User: The target is a bacterial lipocalin-like domain-containing protein: MALKRWTPLLAAVLAAAACGGDDGTGVTASFPEIAGEYDYAAQVEGAPEAEFVGTLEIFDVSRNDAEFTGNWTIYLVDTTTGDSVAGYTGPISSGTVQKNRSIEFDFGTPDYHHSGTVEGSTITGTWVLQGETTDFTGPFTAQR

The starting minibinder is: MSKLEQALREFLRNPIIEKIAEKALEEAAGPFDSEEARIEKMMEIMKKYLKEYNIYLSEDTIRELAEEVASQ

Computed backbone of the complex, before any changes:
Amino acid sequence: MALKRWTPLLAAVLAAAACGGDDGTGVTASFPEIAGEYDYAAQVEGAPEAEFVGTLEIFDVSRNDAEFTGNWTIYLVDTTTGDSVAGYTGPISSGTVQKNRSIEFDFGTPDYHHSGTVEGSTITGTWVLQGETTDFTGPFTAQR
Amino acid sequence: MSKLEQALREFLRNPIIEKIAEKALEEAAGPFDSEEARIEKMMEIMKKYLKEYNIYLSEDTIRELAEEVASQ
């Protein structure tokens, strides 16, 4: 029995945005620097008993290209027990970031889409997973 | 059915997981003393392949999937 234990580091998403200072006023001069390893957390709209937690690694972003790649590992967690019930790893696909700090990326396929905003070392936004019978959505936060 | 169960079901719809469960059924060679023994062997095989694809499933989830595949 080899249960992987995953401790979410984003349980208290504090303050990184509060101490940024260089945020908010989006200057059009350059793309935001987003490369690095992030702690990822996502809530499921309408389902407090479910949470996705994991990591997001964004590889170097060409300063002249708005496209990026990376890897992710996430676990579906039953929040009433704290147990992970499933976990996947895969590539970031269709990653794009804009000078106005908008960011979009998929976990593997277009069916698992993220749209959000870069604020310093934090990415926040909304995710959608299009399922065969039910779609899932909610907010996400990634913090490095 | 809760949203958690719906989300888990969506994760289990992954074609790689489906193929792993089918391969485990094919590779679980008998004879077996019981259906439980067959399921245990399938789970062993599934855990091997899941690890190769960097997929985590809880032991309870693996058992449920093996039981579903074996029952068809």

Model: Every structure here, and every verdict on binding, is computed rather than measured.

User: The first variant swaps binder L4→M and E10→K. L4 touches target A50, L76 and D78, while E10 touches target G131 and F136 and hydrogen-bonds to the E132 backbone. Is it a better binder than its parent, the best design so far?

Model: No, it is predicted to be poorer. Its placement is too uncertain to read contacts from, and either swap could be responsible.

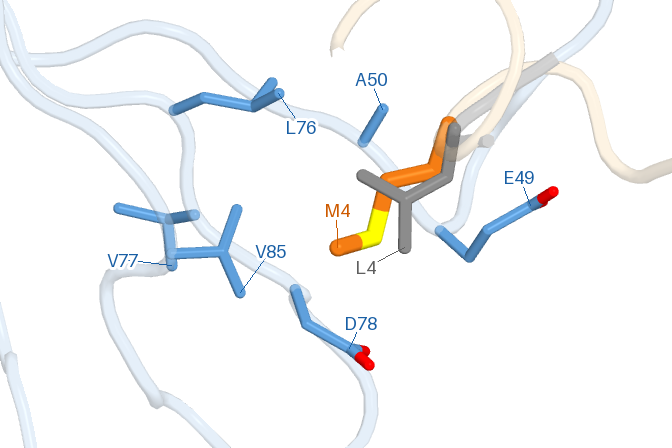
Binder L4→M near target A50, L76 and D78, with the old side chain gray, the new one orange and target residues blue. The close-ups each come from a single predicted structure, whose polar contacts are dashed; the discussion ignores those that don't recur across predictions.

User: What happens to binding with E10→N alone, at that same first-helix position?

Model: Predicted binding deteriorates. No reliable pose emerges, so the reason stays unclear.

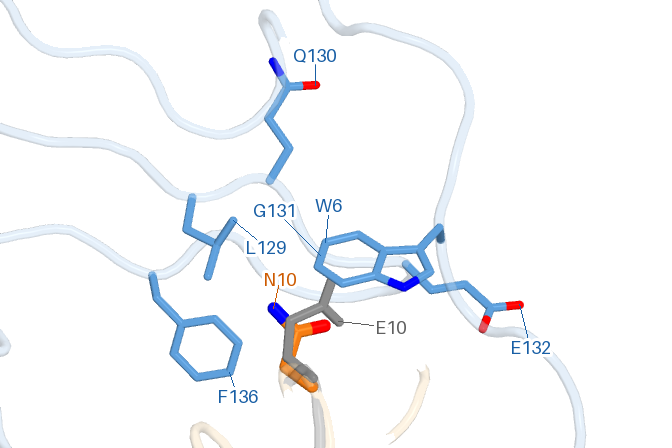
Binder E10→N near target L129, G131, E132 and F136.

User: Characterise the effect of E10→K alone.

Model: Neutral: computed binding is about the same, and the parent stays. The pose shifts and K10 forms a salt bridge with target E132, while binder R13 stops packing against that residue. The gains and losses may cancel. This also suggests that L4→M is the liability in the first variant.

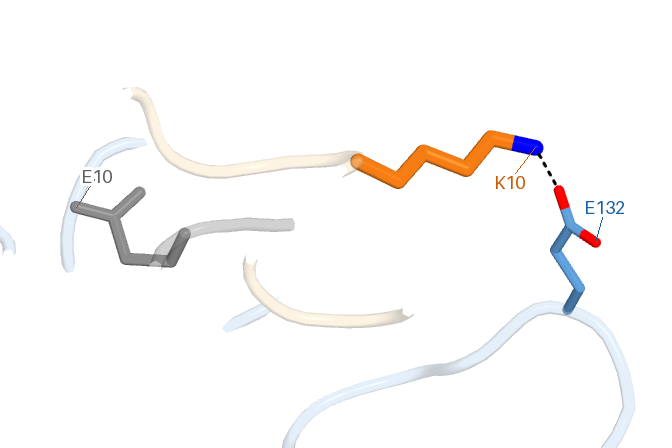
Binder E10→K beside target E132, with the old binder laid onto the new pose.

User: Next come E10→A and Y56→F. Binder loop residue Y56 lies against target Y75 and S84 through G87, hydrogen-bonding to the S84 and G87 backbones. True or false: this variant outperforms the parent.

Model: True, it is predicted to, and it becomes the parent. A10 touches target L129 and F136, while F56 keeps the G87 backbone bond but loses the S84 bond. Binder L8 and F11 gain contact with target L76, and F11 with target Y112, though binder R13 loses its salt bridge to target E132. Closer nonpolar packing may explain the gain, but neither swap can be credited alone.

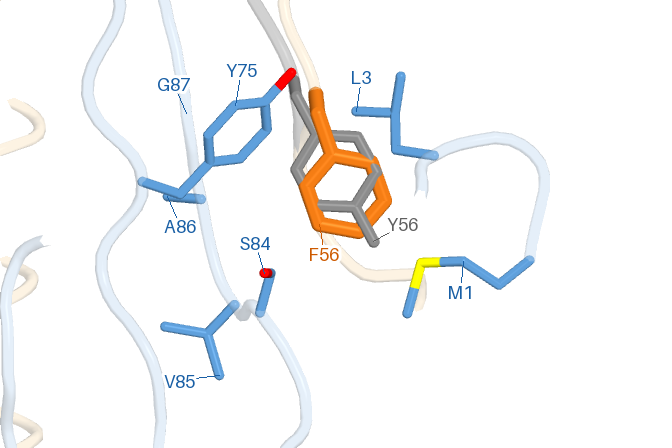
Binder Y56→F beside target Y75 and S84 through G87.

User: Binder N14, in the loop after the first helix, rests on target Y88. How does N14→F stack up against the parent?

Model: Far behind it in predicted binding. There is no dependable pose, though a bulky ring may fit poorly where a small amide sits.

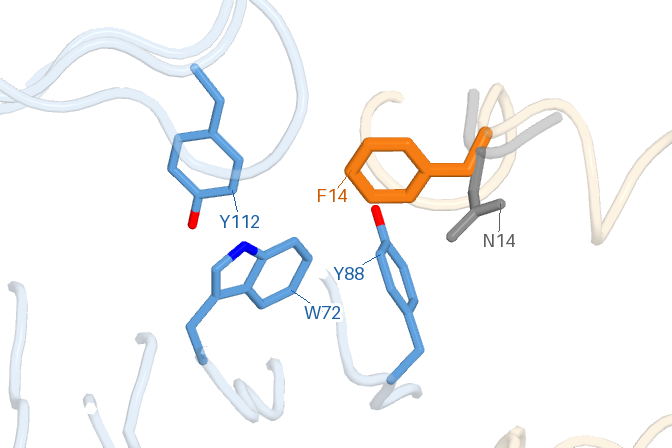
Binder N14→F laid onto the earlier design's pose, near target W72, Y88 and Y112.

User: Binder Q6 touches target F136, and binder L57 touches target A86. Would Q6→D with L57→Q bind better or worse?

Model: Far worse, by prediction, with no settled placement. Both swaps put more polar groups against nonpolar side chains, which could make shedding water costlier.

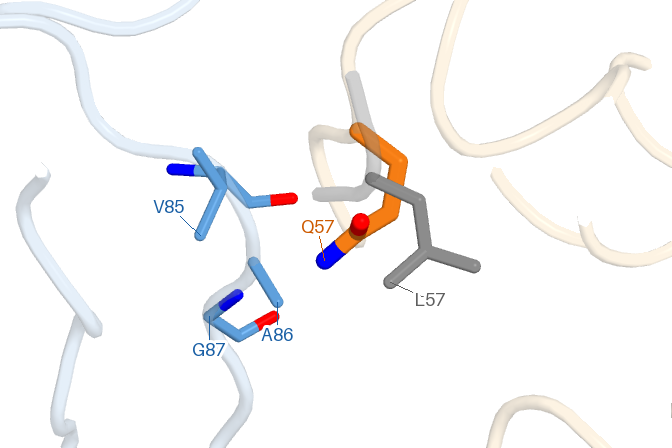
Binder L57→Q laid onto the earlier design's pose, near target V85, A86 and G87.

User: Binder L8 contacts target L76. Does L8→F, together with N14→F beside target Y88, make a better binder?

Model: No, it is expected to be much poorer, and its pose is unresolved. N14→F already does badly alone, so this says little about L8→F.

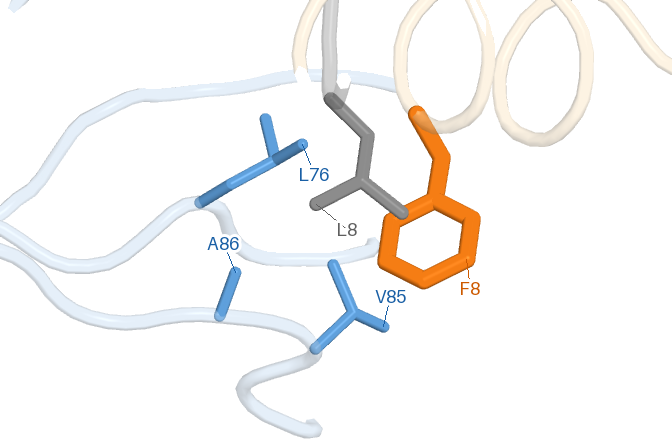
Binder L8→F near target L76, V85 and A86.

User: Binder M42, in the third helix, has no steady contact with the target. What happens with M42→L?

Model: Predicted binding improves greatly, and this becomes the parent. L42 makes no steady target contact either, so the contacts do not explain the gain. Leucine is less flexible than methionine and might help the binder hold its shape.

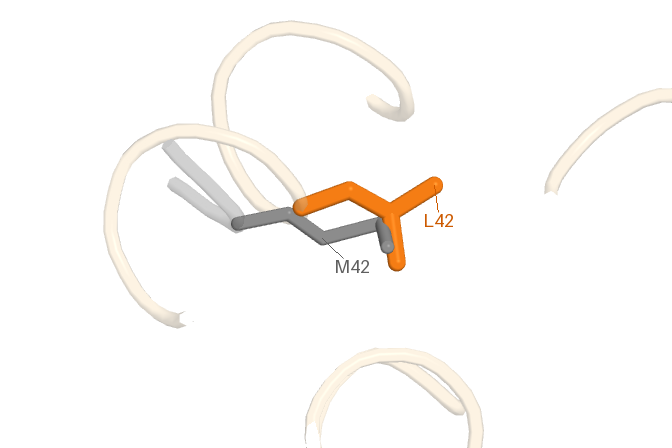
Binder M42→L, with no target residue close enough to draw.

User: Binder Q6 and A10 both touch target F136, and A10 also meets target L129. Characterise Q6→F with A10→H.

Model: Strongly unfavourable: modelled binding suffers. Both new residues touch target F136, but H10 lacks the L129 contact. Binder F11 loses target Y112 and binder R13 loses a hydrogen bond to the target Q130 backbone, although binder N14 gains one to target T109. The two larger side chains may keep the helix from seating well.

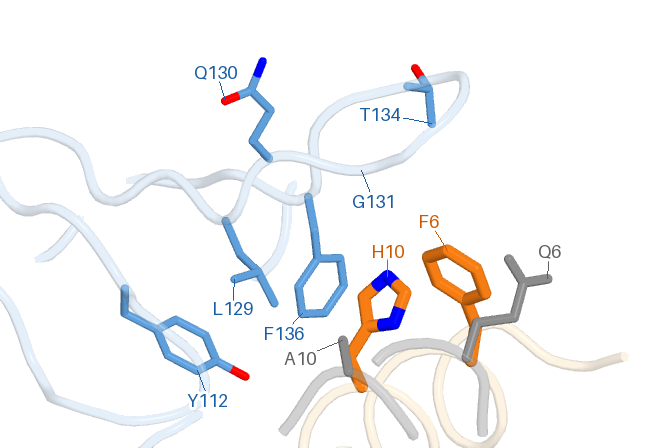
Binder Q6→F and A10→H near target Y112, L129, Q130 and F136.

User: Binder F11 nestles among target F52, I74, L76, A86, G87, Y88 and Y112. True or false: F11→Y, with N14→D beside target Y88, outperforms the parent.

Model: False, it is predicted to underperform badly, and it cannot be placed reliably. A hydroxyl in a largely nonpolar pocket could be costly, as could the new charge nearby.

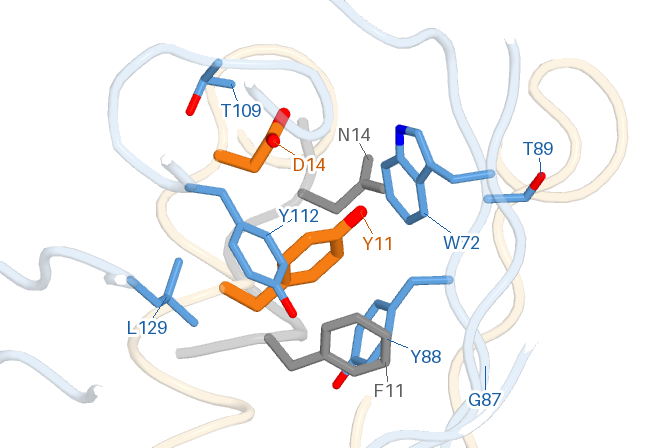
Binder F11→Y and N14→D near target W72, G87, Y88 and Y112.

User: How does N14→W with L57→F stack up, changing the binder's contacts with target Y88 and A86?

Model: Far behind the parent in the predictions. No trustworthy pose is available, so crowding by either larger side chain is only a guess.

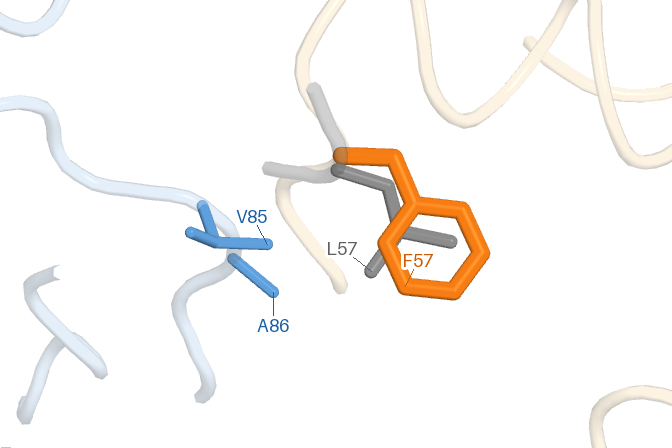
Binder L57→F beside target V85 and A86.

User: With L42 now in the parent, would N14→F alone, next to target Y88, bind better or worse?

Model: Far worse in computed binding, again without a clear pose. L42 does not appear to make that swap tolerable.

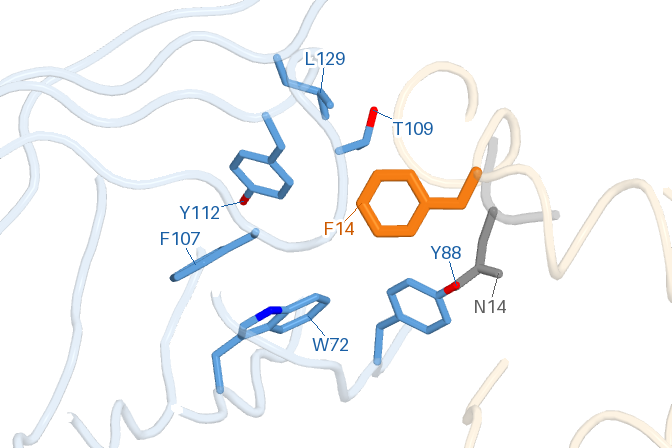
Binder N14→F near target W72, Y88, F107 and Y112.

User: In the binder's first helix, L4 touches target A50, L76 and D78, and A7 touches target F136. Is the variant with L4→F and A7→I a better binder?

Model: Yes, it is predicted to be better, and both swaps carry forward into the parent. F4 keeps the old contacts and adds target E49, V77 and V85. I7 reaches target V44, F52 and L76 as well as F136. Together they probably fill more of this mostly hydrophobic surface, though their shares cannot be separated.

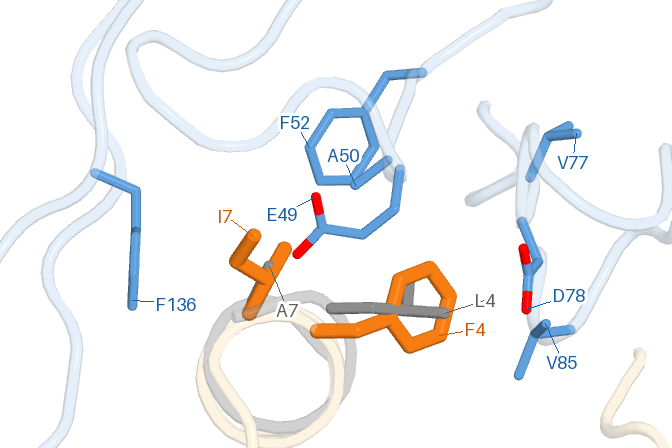
Binder L4→F and A7→I near target E49, A50, F52, V77, V85 and F136.

User: Binder A10 touches target L129 and F136, while I17, in the binder's second helix, now has no steady target contact. What happens with A10→E and I17→Y?

Model: Expected binding deteriorates sharply. E10 regains its hydrogen bond to target E132, and binder R13 its salt bridge, while Y17 only grazes target G87 and Y88. Binder F11, however, loses target L76 and Y112 and its backbone bond to Y88. The restored polar contacts seem not to compensate for disturbing F11.

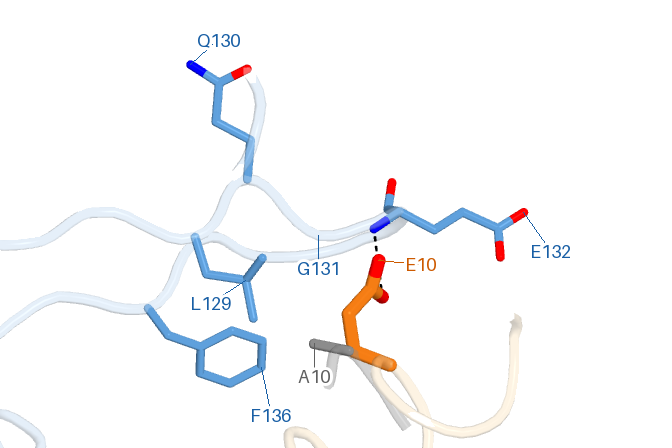
Binder A10→E near target L129, G131, E132 and F136.

User: Binder I16 also lacks a steady target contact. Characterise I16→T with I17→Y.

Model: Strongly unfavourable for predicted binding. Y17 leans on target Y88, while T16 gains no steady partner. Replacing the isoleucines may disturb the binder's own packing, but the contacts do not show the cause.

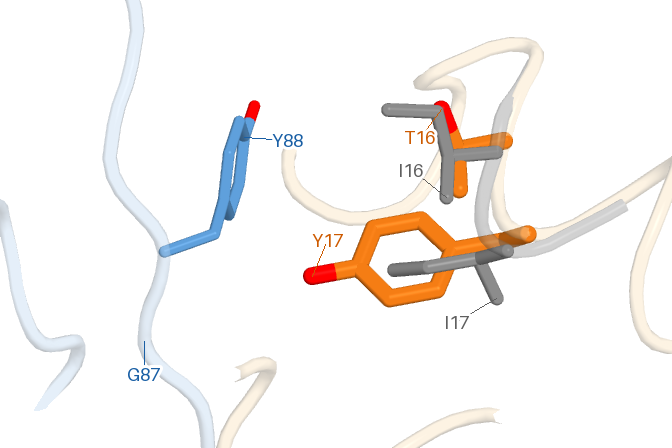
Binder I16→T and I17→Y with target G87 and Y88.

User: D60, in the binder's fourth helix, has no steady target contact either. True or false: I16→T with D60→S outperforms the parent.

Model: False, the two are predicted to roughly tie, so the parent stays. Neither new residue engages the target steadily, and some contacts are traded elsewhere. Unless S60 compensates, T16 looks tolerable, which casts suspicion on I17→Y in the previous two variants.

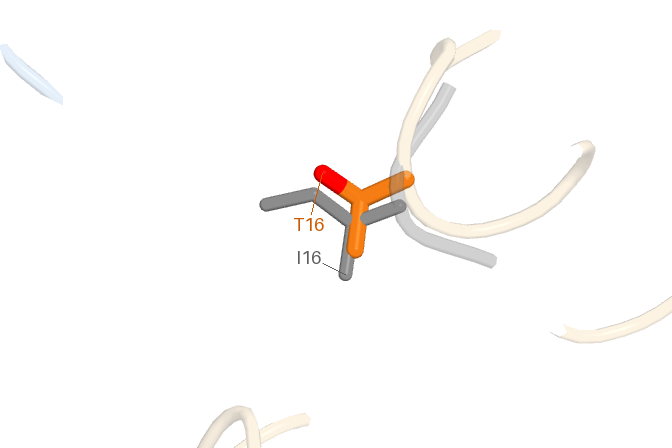
Binder I16→T, with no target residue near enough to show.

User: Binder F4 spans target E49, A50, L76, V77, D78 and V85, and binder Q6 touches target F136. How does F4→I with Q6→K stack up?

Model: Behind the parent in modelled binding. K6 still touches target F136, but I4 loses target L76, V77 and V85. Isoleucine's shorter reach is a plausible cause, though the lysine may contribute.

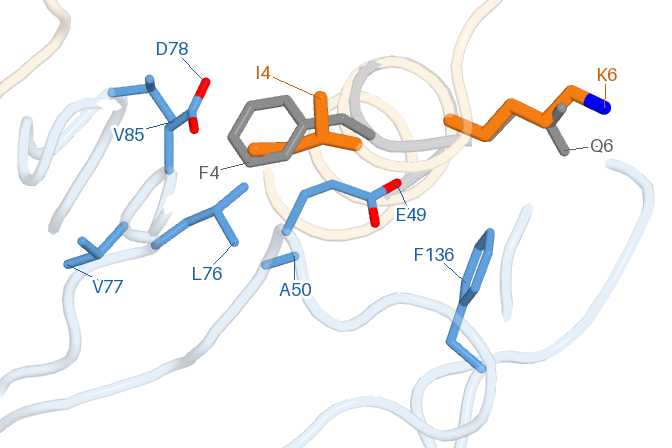
Binder F4→I and Q6→K near target A50, L76, V77, V85 and F136.

User: Binder V69, in the fourth helix, makes no steady target contact. Would V69→I, with N14→F beside target Y88, bind better or worse?

Model: Far worse, the prediction says. F14 touches target W72, Y88 and Y112, and I69 has no steady partner. The added aromatic contacts do not explain the loss.

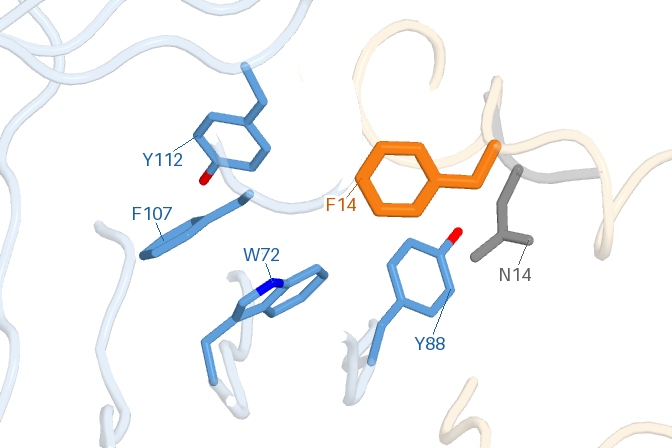
Binder N14→F among target W72, Y88, F107 and Y112.

User: Is N14→F alone better than this parent, where N14 still rests on target Y88?

Model: No, it is predicted to be far poorer. F14 touches only target Y88. The swap fares badly on three different parents, perhaps because asparagine supports a loop shape that phenylalanine cannot.

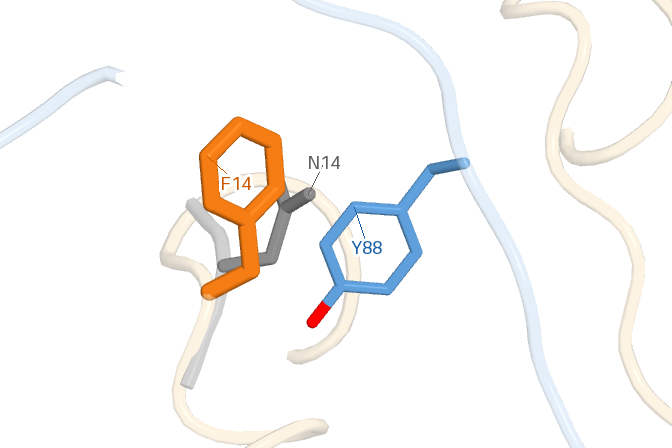
Binder N14→F beside target Y88.

User: Which design is best overall, and what does this target want?

Model: The best carries L4→F, A7→I, E10→A, M42→L and Y56→F, and is predicted to bind far better than the start, with a confidently modelled interface.

Its sequence is: MSKFEQILRAFLRNPIIEKIAEKALEEAAGPFDSEEARIEKLMEIMKKYLKEYNIFLSEDTIRELAEEVASQ

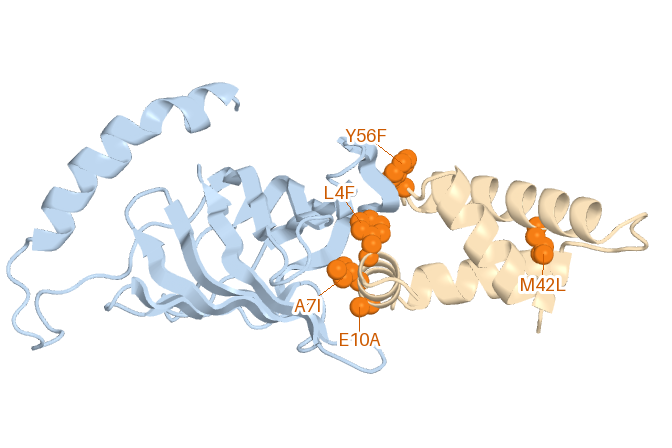
The final complex, with the target pale blue, the binder pale orange and side chains that differ from the start as orange spheres.

The predictions favour a hydrophobic face on the binder's first helix. F4, I7, L8 and F11 cover the target's strands around F52, L76, V85 and Y88, while Q6 and a small A10 sit against target F136. Binder F56, L57 and S58 form a second patch, with backbone hydrogen bonds to target G87 and V85. Asparagine is favoured at binder position 14, and leucine at 42 despite its lack of steady target contact.

They disfavour phenylalanine at binder position 14 most clearly, and probably methionine or isoleucine at 4 and tyrosine at 17. Replacing Q6, F11 or L57, or enlarging A10, also looks risky, although that evidence comes only from paired swaps. Overall, well-fitted nonpolar packing appears to count for more than polar contacts with target E132.